# Residue replacements in a nanobody directed at an Enterobacteriaceae prophage protein

The target is a prophage protein from Enterobacteriaceae.

Target sequence: MQEMTLAEASLQAQQVEVISRMIERMIERNHEEIDDHDLSVIAGLIKQLSSNVAVWLMTEEEKRGEQ

Starting nanobody, numbered sequentially along its chain: EVQLVESGGGLVQPGGSLTLSCAASGFTFTDFLMAWYRQAPGKKRELVAGVNDFGRITYMDSVKGRFTISRDNAKNSVYLQMNSLRAEDTAVYYCAAINLSNLRNRYWGQGTLVTVSS

All structures and outcomes below are computed predictions, and none has been checked by experiment.

## 1. N52Y, R56T and I98Y

In the binder's CDR2, N52 hydrogen-bonds to target S51 and N52, while R56 bonds to the backbone of target Q2 and lies against target M4, N52 and V55. In CDR3, I98 touches target M58. Together, N52Y, R56T and I98Y are predicted to be strongly deleterious relative to the starting design.

No reliable binding geometry emerges. Tyrosine may be too large for the polar site that asparagine occupies, but its effect is not isolated.

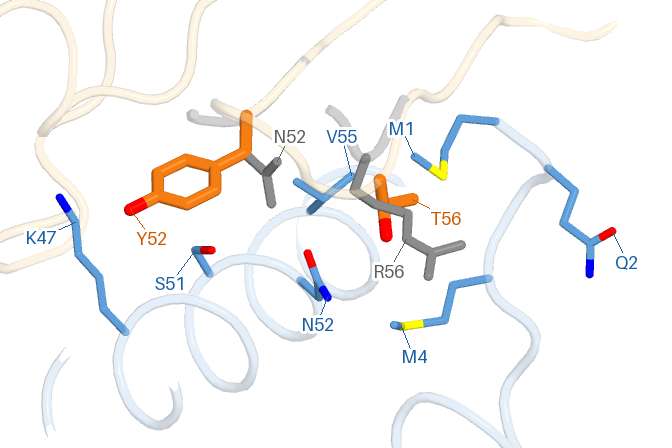
R56T and N52Y laid onto the earlier pose near target Q2, M4, S51 and N52, with old side chains gray, new ones orange and target residues blue. These views use one predicted model apiece and draw its polar contacts as dashes; the description keeps to bonds found in a majority of the models.

## 2. D53L, F54M and R56H

This CDR2 variant changes D53, which grazes target K47; F54, which rests on target K47 and Q48; and R56, which spans target Q2, M4, N52 and V55. By the model, it is far less likely to bind than the starting design.

The binder cannot be placed with confidence. Loss of the flat aromatic ring against the target helix is one possible cause.

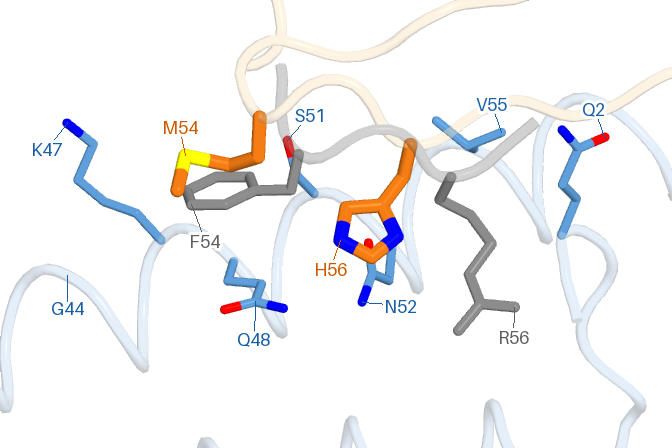
R56H and F54M near target Q2, K47, Q48, N52 and V55.

## 3. R56N

R56N alone shortens the binder side chain that reaches target Q2, M4, N52 and V55. The replacement is predicted to be neutral, and the starting design is kept.

The asparagine still touches target N52 and V55 but gives up Q2 and M4. This suggests that arginine's charge and hydrogen bond bring little net benefit.

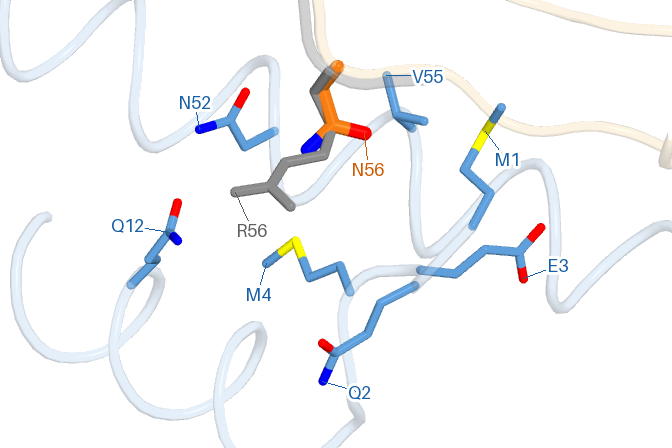
R56N among target Q2, M4, N52 and V55.

## 4. L33R

L33, in the binder's CDR1, sits against target V55 and M58. Replacing it with arginine is expected to reduce affinity sharply.

The model finds no dependable pose. Valine and methionine form a nonpolar patch that probably suits leucine and offers nothing to offset the burial of a charge.

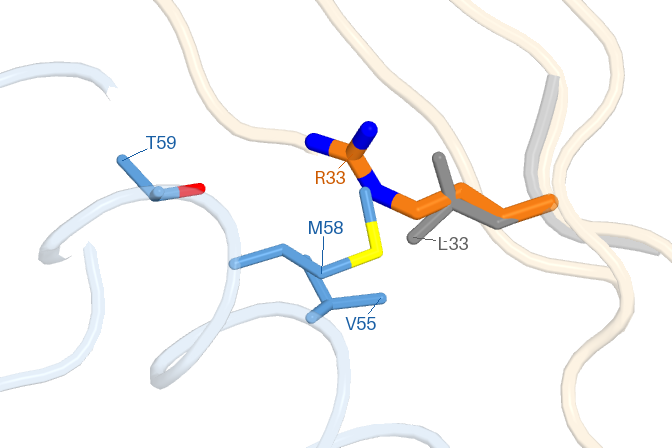
L33R beside target V55, M58 and T59.

## 5. L33W, T58V and L103I

L33W enlarges the binder residue facing target V55 and M58. T58V removes a CDR2 hydroxyl bonded to target T59, and L103I reshapes a CDR3 contact with target A54. The combination is expected to hurt binding.

The new contacts are uncertain. Tryptophan may fit the leucine site poorly, and valine cannot supply threonine's hydrogen bond, but neither can be singled out.

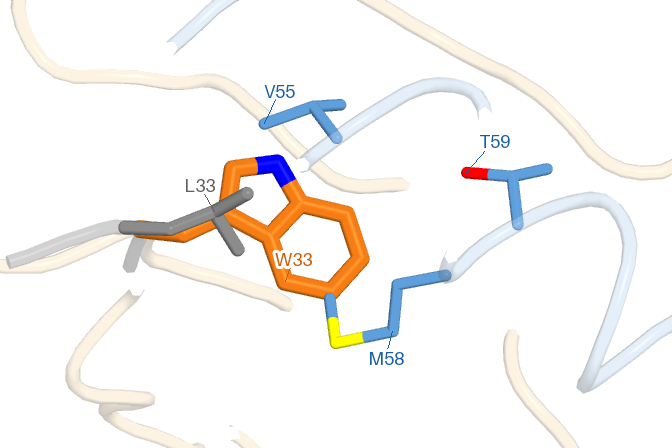
L33W beside target V55, M58 and T59.

## 6. L33E, F54L and L103D

Binder L33 touches target V55 and M58, F54 covers target K47 and Q48, and L103 meets target A54. Introducing L33E, F54L and L103D is predicted to weaken binding greatly.

No convincing complex forms in the model. Two carboxylates would face nonpolar surface, where shedding water is costly, and the loss of the ring may add to the penalty.

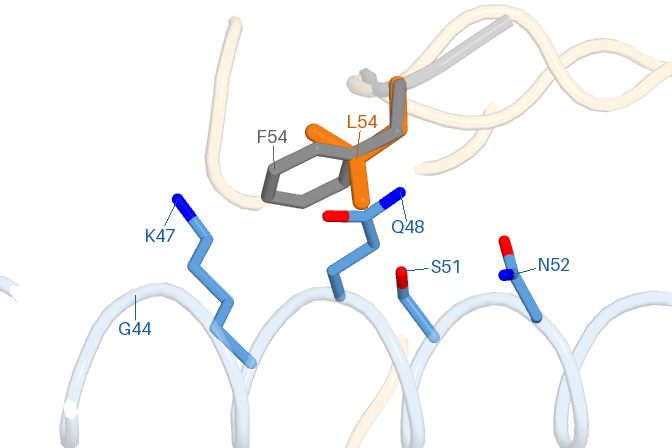
F54L laid onto the earlier pose near target K47, Q48 and S51.

## 7. R56A

R56A leaves only a methyl group where the binder's arginine contacts target Q2, M4, N52 and V55. The replacement is predicted to be strongly beneficial, and this variant becomes the best design so far.

Alanine retains the contacts with target M4, N52 and V55. Binder G55 now forms a backbone-to-backbone hydrogen bond with target Q2, binder V51 reaches target M1, and framework L47 adds target T59. Binder T30 and I98 lose their contacts with target K47 and M58, respectively. The small side chain probably lets CDR2 settle against the target's N-terminal loop in a way that arginine and asparagine do not.

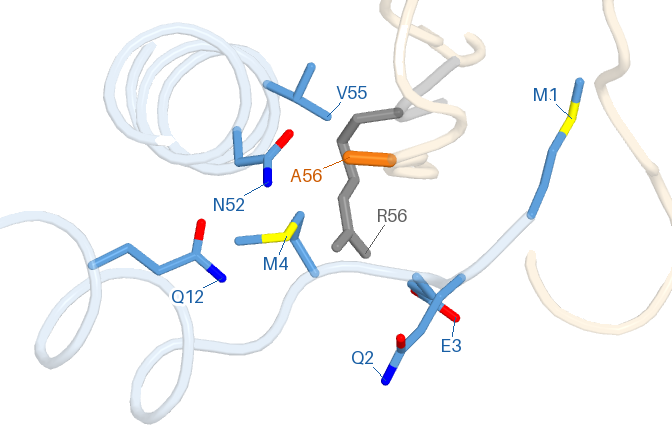
R56A among target Q2, M4, N52 and V55.

## 8. L33F, I57T and T58S

With R56A in place, binder L33 meets target V55 and M58, and I57 lies along target M1 to E3, pairing its backbone with target Q2 and M4. Binder T58 touches target V55 and bonds to target T59. The model makes the variant with L33F, I57T and T58S much less likely to bind.

Its pose is unresolved. A rigid ring at position 33 could crowd the helix, although this variant alone cannot apportion the loss.

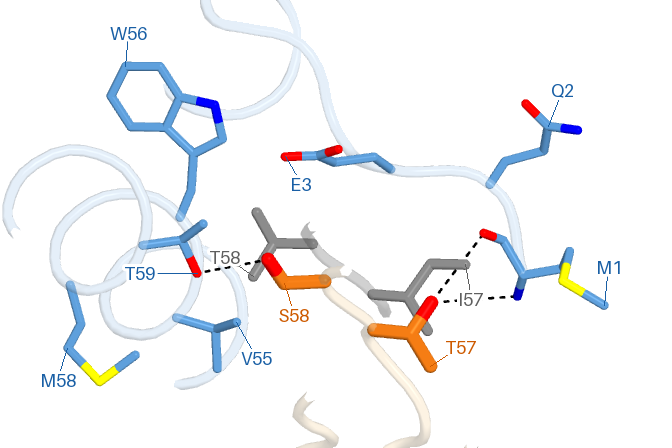
I57T and T58S near target M1, Q2, E3, V55 and T59.

## 9. F54R, G55A and Y59R

In CDR2, F54 rests on target K47, Q48 and S51, G55 pairs with the backbone of target Q2, and Y59 leans on target E3. A large drop in affinity is expected from F54R, G55A and Y59R.

No contacts can be assigned reliably. Arginine at position 54 would trade aromatic packing for a positive charge near target K47, a plausible but unproven cause.

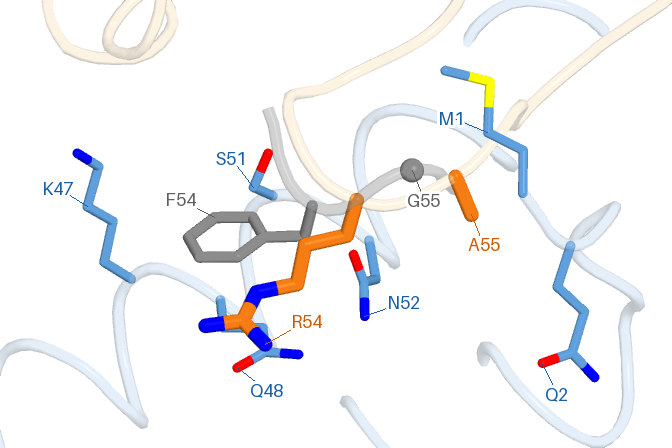
F54R and G55A laid onto the earlier pose near target Q2, K47, Q48 and S51.

## 10. L33F

Here L33F is made alone, at the binder's contact with target V55 and M58. It is predicted to be strongly deleterious.

The model again settles on no trustworthy arrangement. Since phenylalanine is also nonpolar, the site appears to select for leucine's shape as well as its hydrophobicity. This replacement could be enough to account for variant 8.

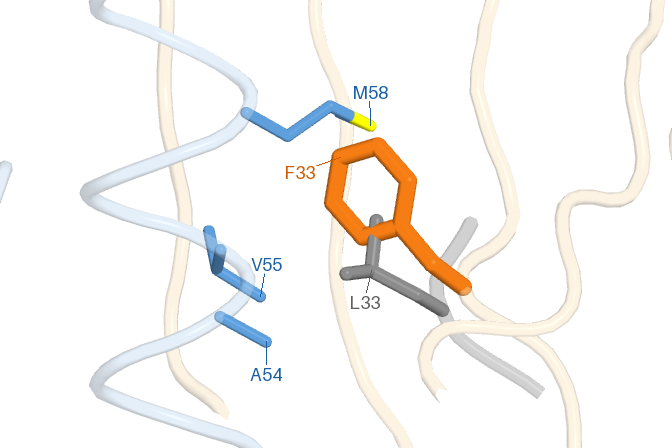
L33F beside target A54, V55 and M58.

## 11. D53E, I57T and T58S

Binder D53 has no stable target contact, I57 runs along target M1 to M4, and T58 meets target V55 and T59. D53E, I57T and T58S together are expected to enhance affinity, and they join R56A in the best design so far.

E53 forms a salt bridge with target K47 and a hydrogen bond with target S51. T57 keeps the backbone pairing and adds a bond to the backbone of target E3, while S58 preserves threonine's contacts. Binder N52 gains packing against target S51, although binder N52 and A56 lose target V55, and binder V51 loses target M1. Glutamate's longer reach and the new hydroxyl at position 57 may both contribute, but neither is isolated.

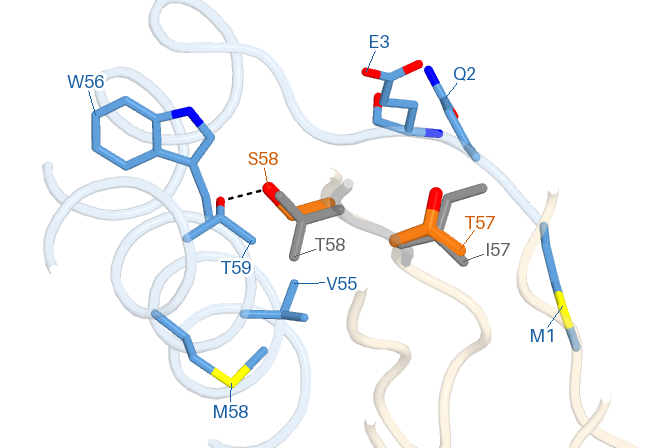
I57T and T58S with target Q2, E3, V55 and T59.

## 12. N52L, A56R and S58T

Binder N52 hydrogen-bonds to target S51 and N52, A56 fits against target M4 and N52, and S58 bonds to target T59. N52L, combined with the reversions A56R and S58T, is predicted to weaken binding severely.

The variant has no well-defined pose. Leucine cannot make asparagine's side-chain hydrogen bonds, and restoring arginine probably undoes the gain of variant 7.

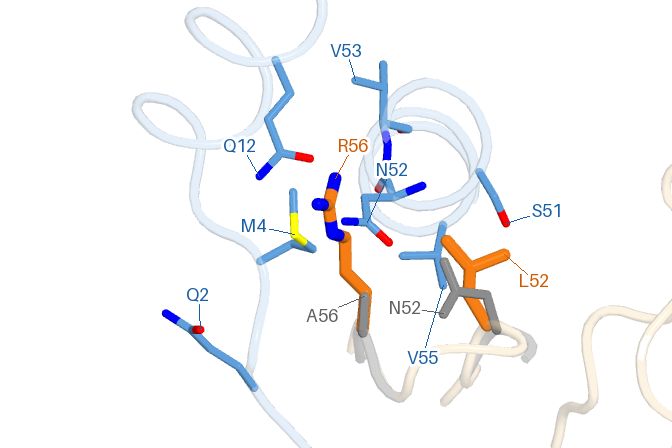
N52L and A56R laid onto the earlier pose near target M4, S51, N52 and V55.

## 13. Y59N

Binder Y59 lies against target E3 and makes a backbone hydrogen bond to target K63. Y59N is expected neither to help nor to hurt, and it is not carried forward.

Asparagine exchanges those contacts for a hydrogen bond to target E3. The trade seems roughly even, implying that the ring is dispensable.

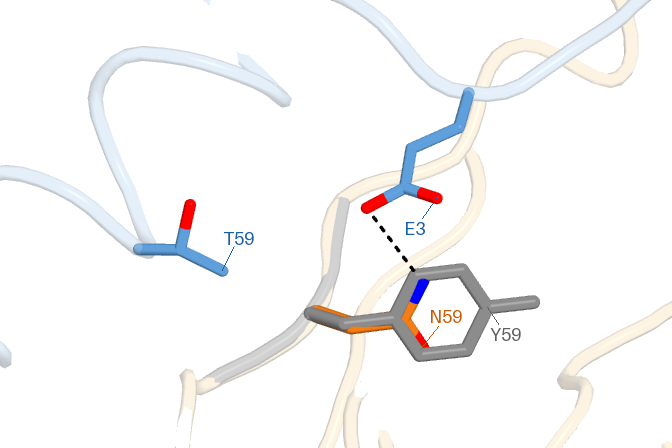
Y59N near target E3 and T59.

## 14. G55L

G55L adds a side chain where the binder's backbone bonds to that of target Q2. By the model, binding is about as likely as before, so glycine stays.

Leucine loses that bond but touches target M1. The new nonpolar contact may compensate for the lost pairing.

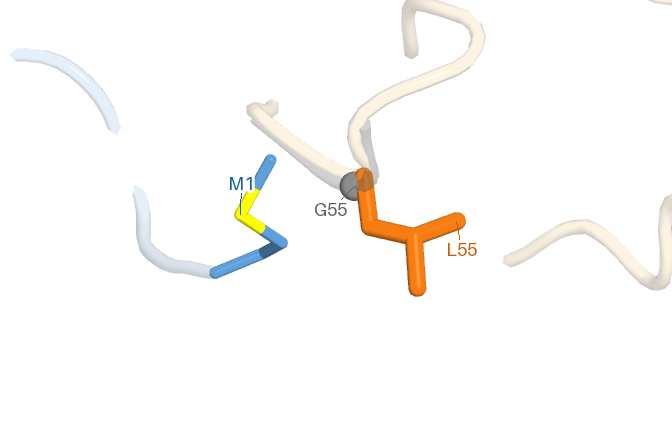
G55L next to target M1.

## 15. N52T, T57M and L100F

Binder N52 bonds to target S51 and N52, T57 bonds to the backbone of target Q2, E3 and M4, and L100 in CDR3 touches target A54. Lower affinity is expected with N52T, T57M and L100F.

T52 touches target S51 and V55 and still bonds to target N52, but its bonds to S51 are gone. M57 rests on target E3 and keeps only the backbone bond to target M4, while F100 adds a contact with target M58. The extra packing apparently fails to repay the lost hydrogen bonds.

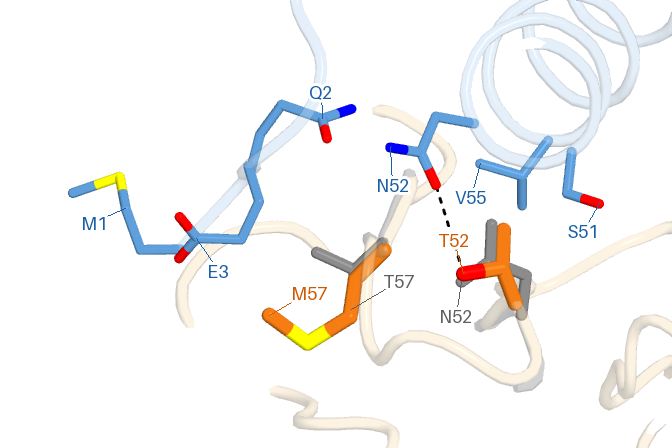
T57M and N52T near target Q2, E3, S51, N52 and V55.

## 16. F54S

F54S removes the binder ring that covers target K47, Q48 and S51. This replacement is predicted to be deleterious.

Serine keeps target Q48 and gains a hydrogen bond to target N52, but no longer touches K47 or S51. Broad coverage of this stretch of helix seems worth more than the added polar contact.

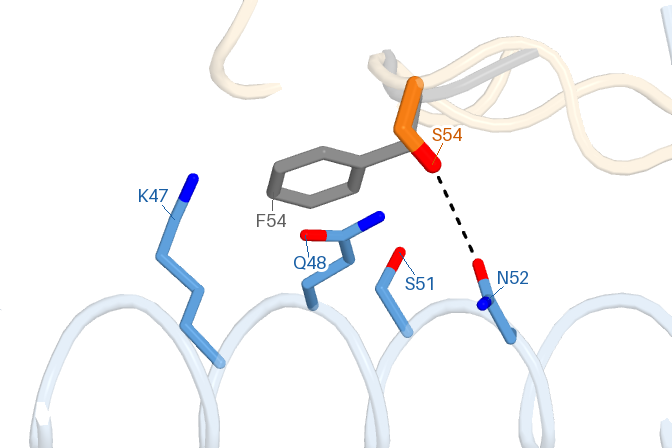
F54S beside target K47, Q48, S51 and N52.

## 17. A56S, S58I and Y59E

Binder A56 contacts target M4 and N52, S58 meets target V55 and T59, and Y59 engages target E3 and K63. A56S, S58I and Y59E are expected to hurt binding badly, and they are not kept.

The model cannot position this variant reliably. Isoleucine adds bulk and removes the hydroxyl bonded to target T59, and glutamate may repel target E3, but the individual effects are unknown.

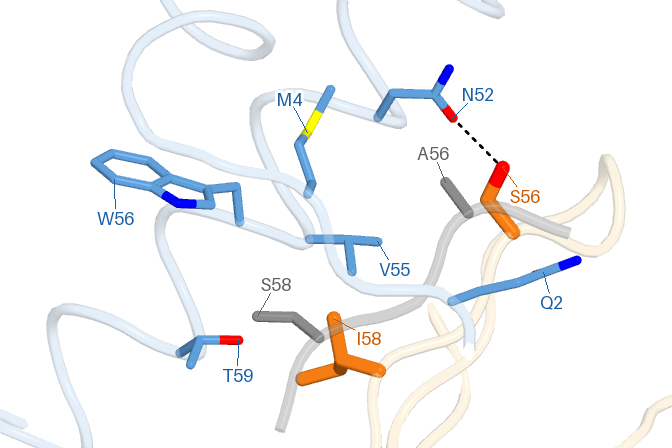
S58I and A56S near target M4, N52, V55 and T59.

## Final design and target preferences

The best design overall is variant 11, carrying D53E, R56A, I57T and T58S. It is predicted to be far more likely to bind than the starting nanobody, with moderate confidence in the modelled interface.

Final sequence: EVQLVESGGGLVQPGGSLTLSCAASGFTFTDFLMAWYRQAPGKKRELVAGVNEFGATSYMDSVKGRFTISRDNAKNSVYLQMNSLRAEDTAVYYCAAINLSNLRNRYWGQGTLVTVSS

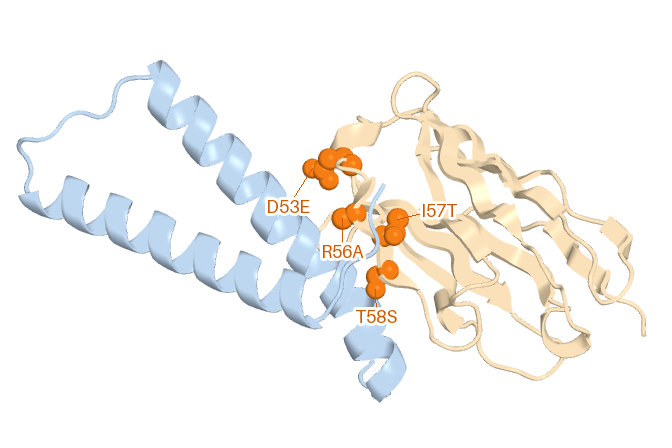
The whole final complex, with the target pale blue, the binder pale orange and the side chains that differ from the start as orange spheres.

The predictions favor a binder whose CDR2 bridges the target's helix and N-terminal loop. Against the helix, they favor a compact hydrogen-bonding asparagine at binder position 52 and a broad aromatic ring at 54. Alanine at 56 gives the clearest single gain, apparently by letting the backbones pair. Glutamate at 53, reaching target K47, and small hydroxyl-bearing residues at 57 and 58 are favored as a group.

Outside CDR2, leucine is preferred at binder position 33, against target V55 and M58. Framework L47 and M60 pack further along the helix, and binder D61 and K64 form salt bridges with target K63 and E3, respectively, although no variant probes these residues. Binder positions 55 and 59 tolerate leucine and asparagine, respectively.

The predictions disfavor charged or aromatic residues at binder position 33, arginine in place of alanine at 56, and loss of the ring at 54. On the weaker evidence of combined replacements, they also disfavor giving up the hydrogen bonds at 52, 57 and 58.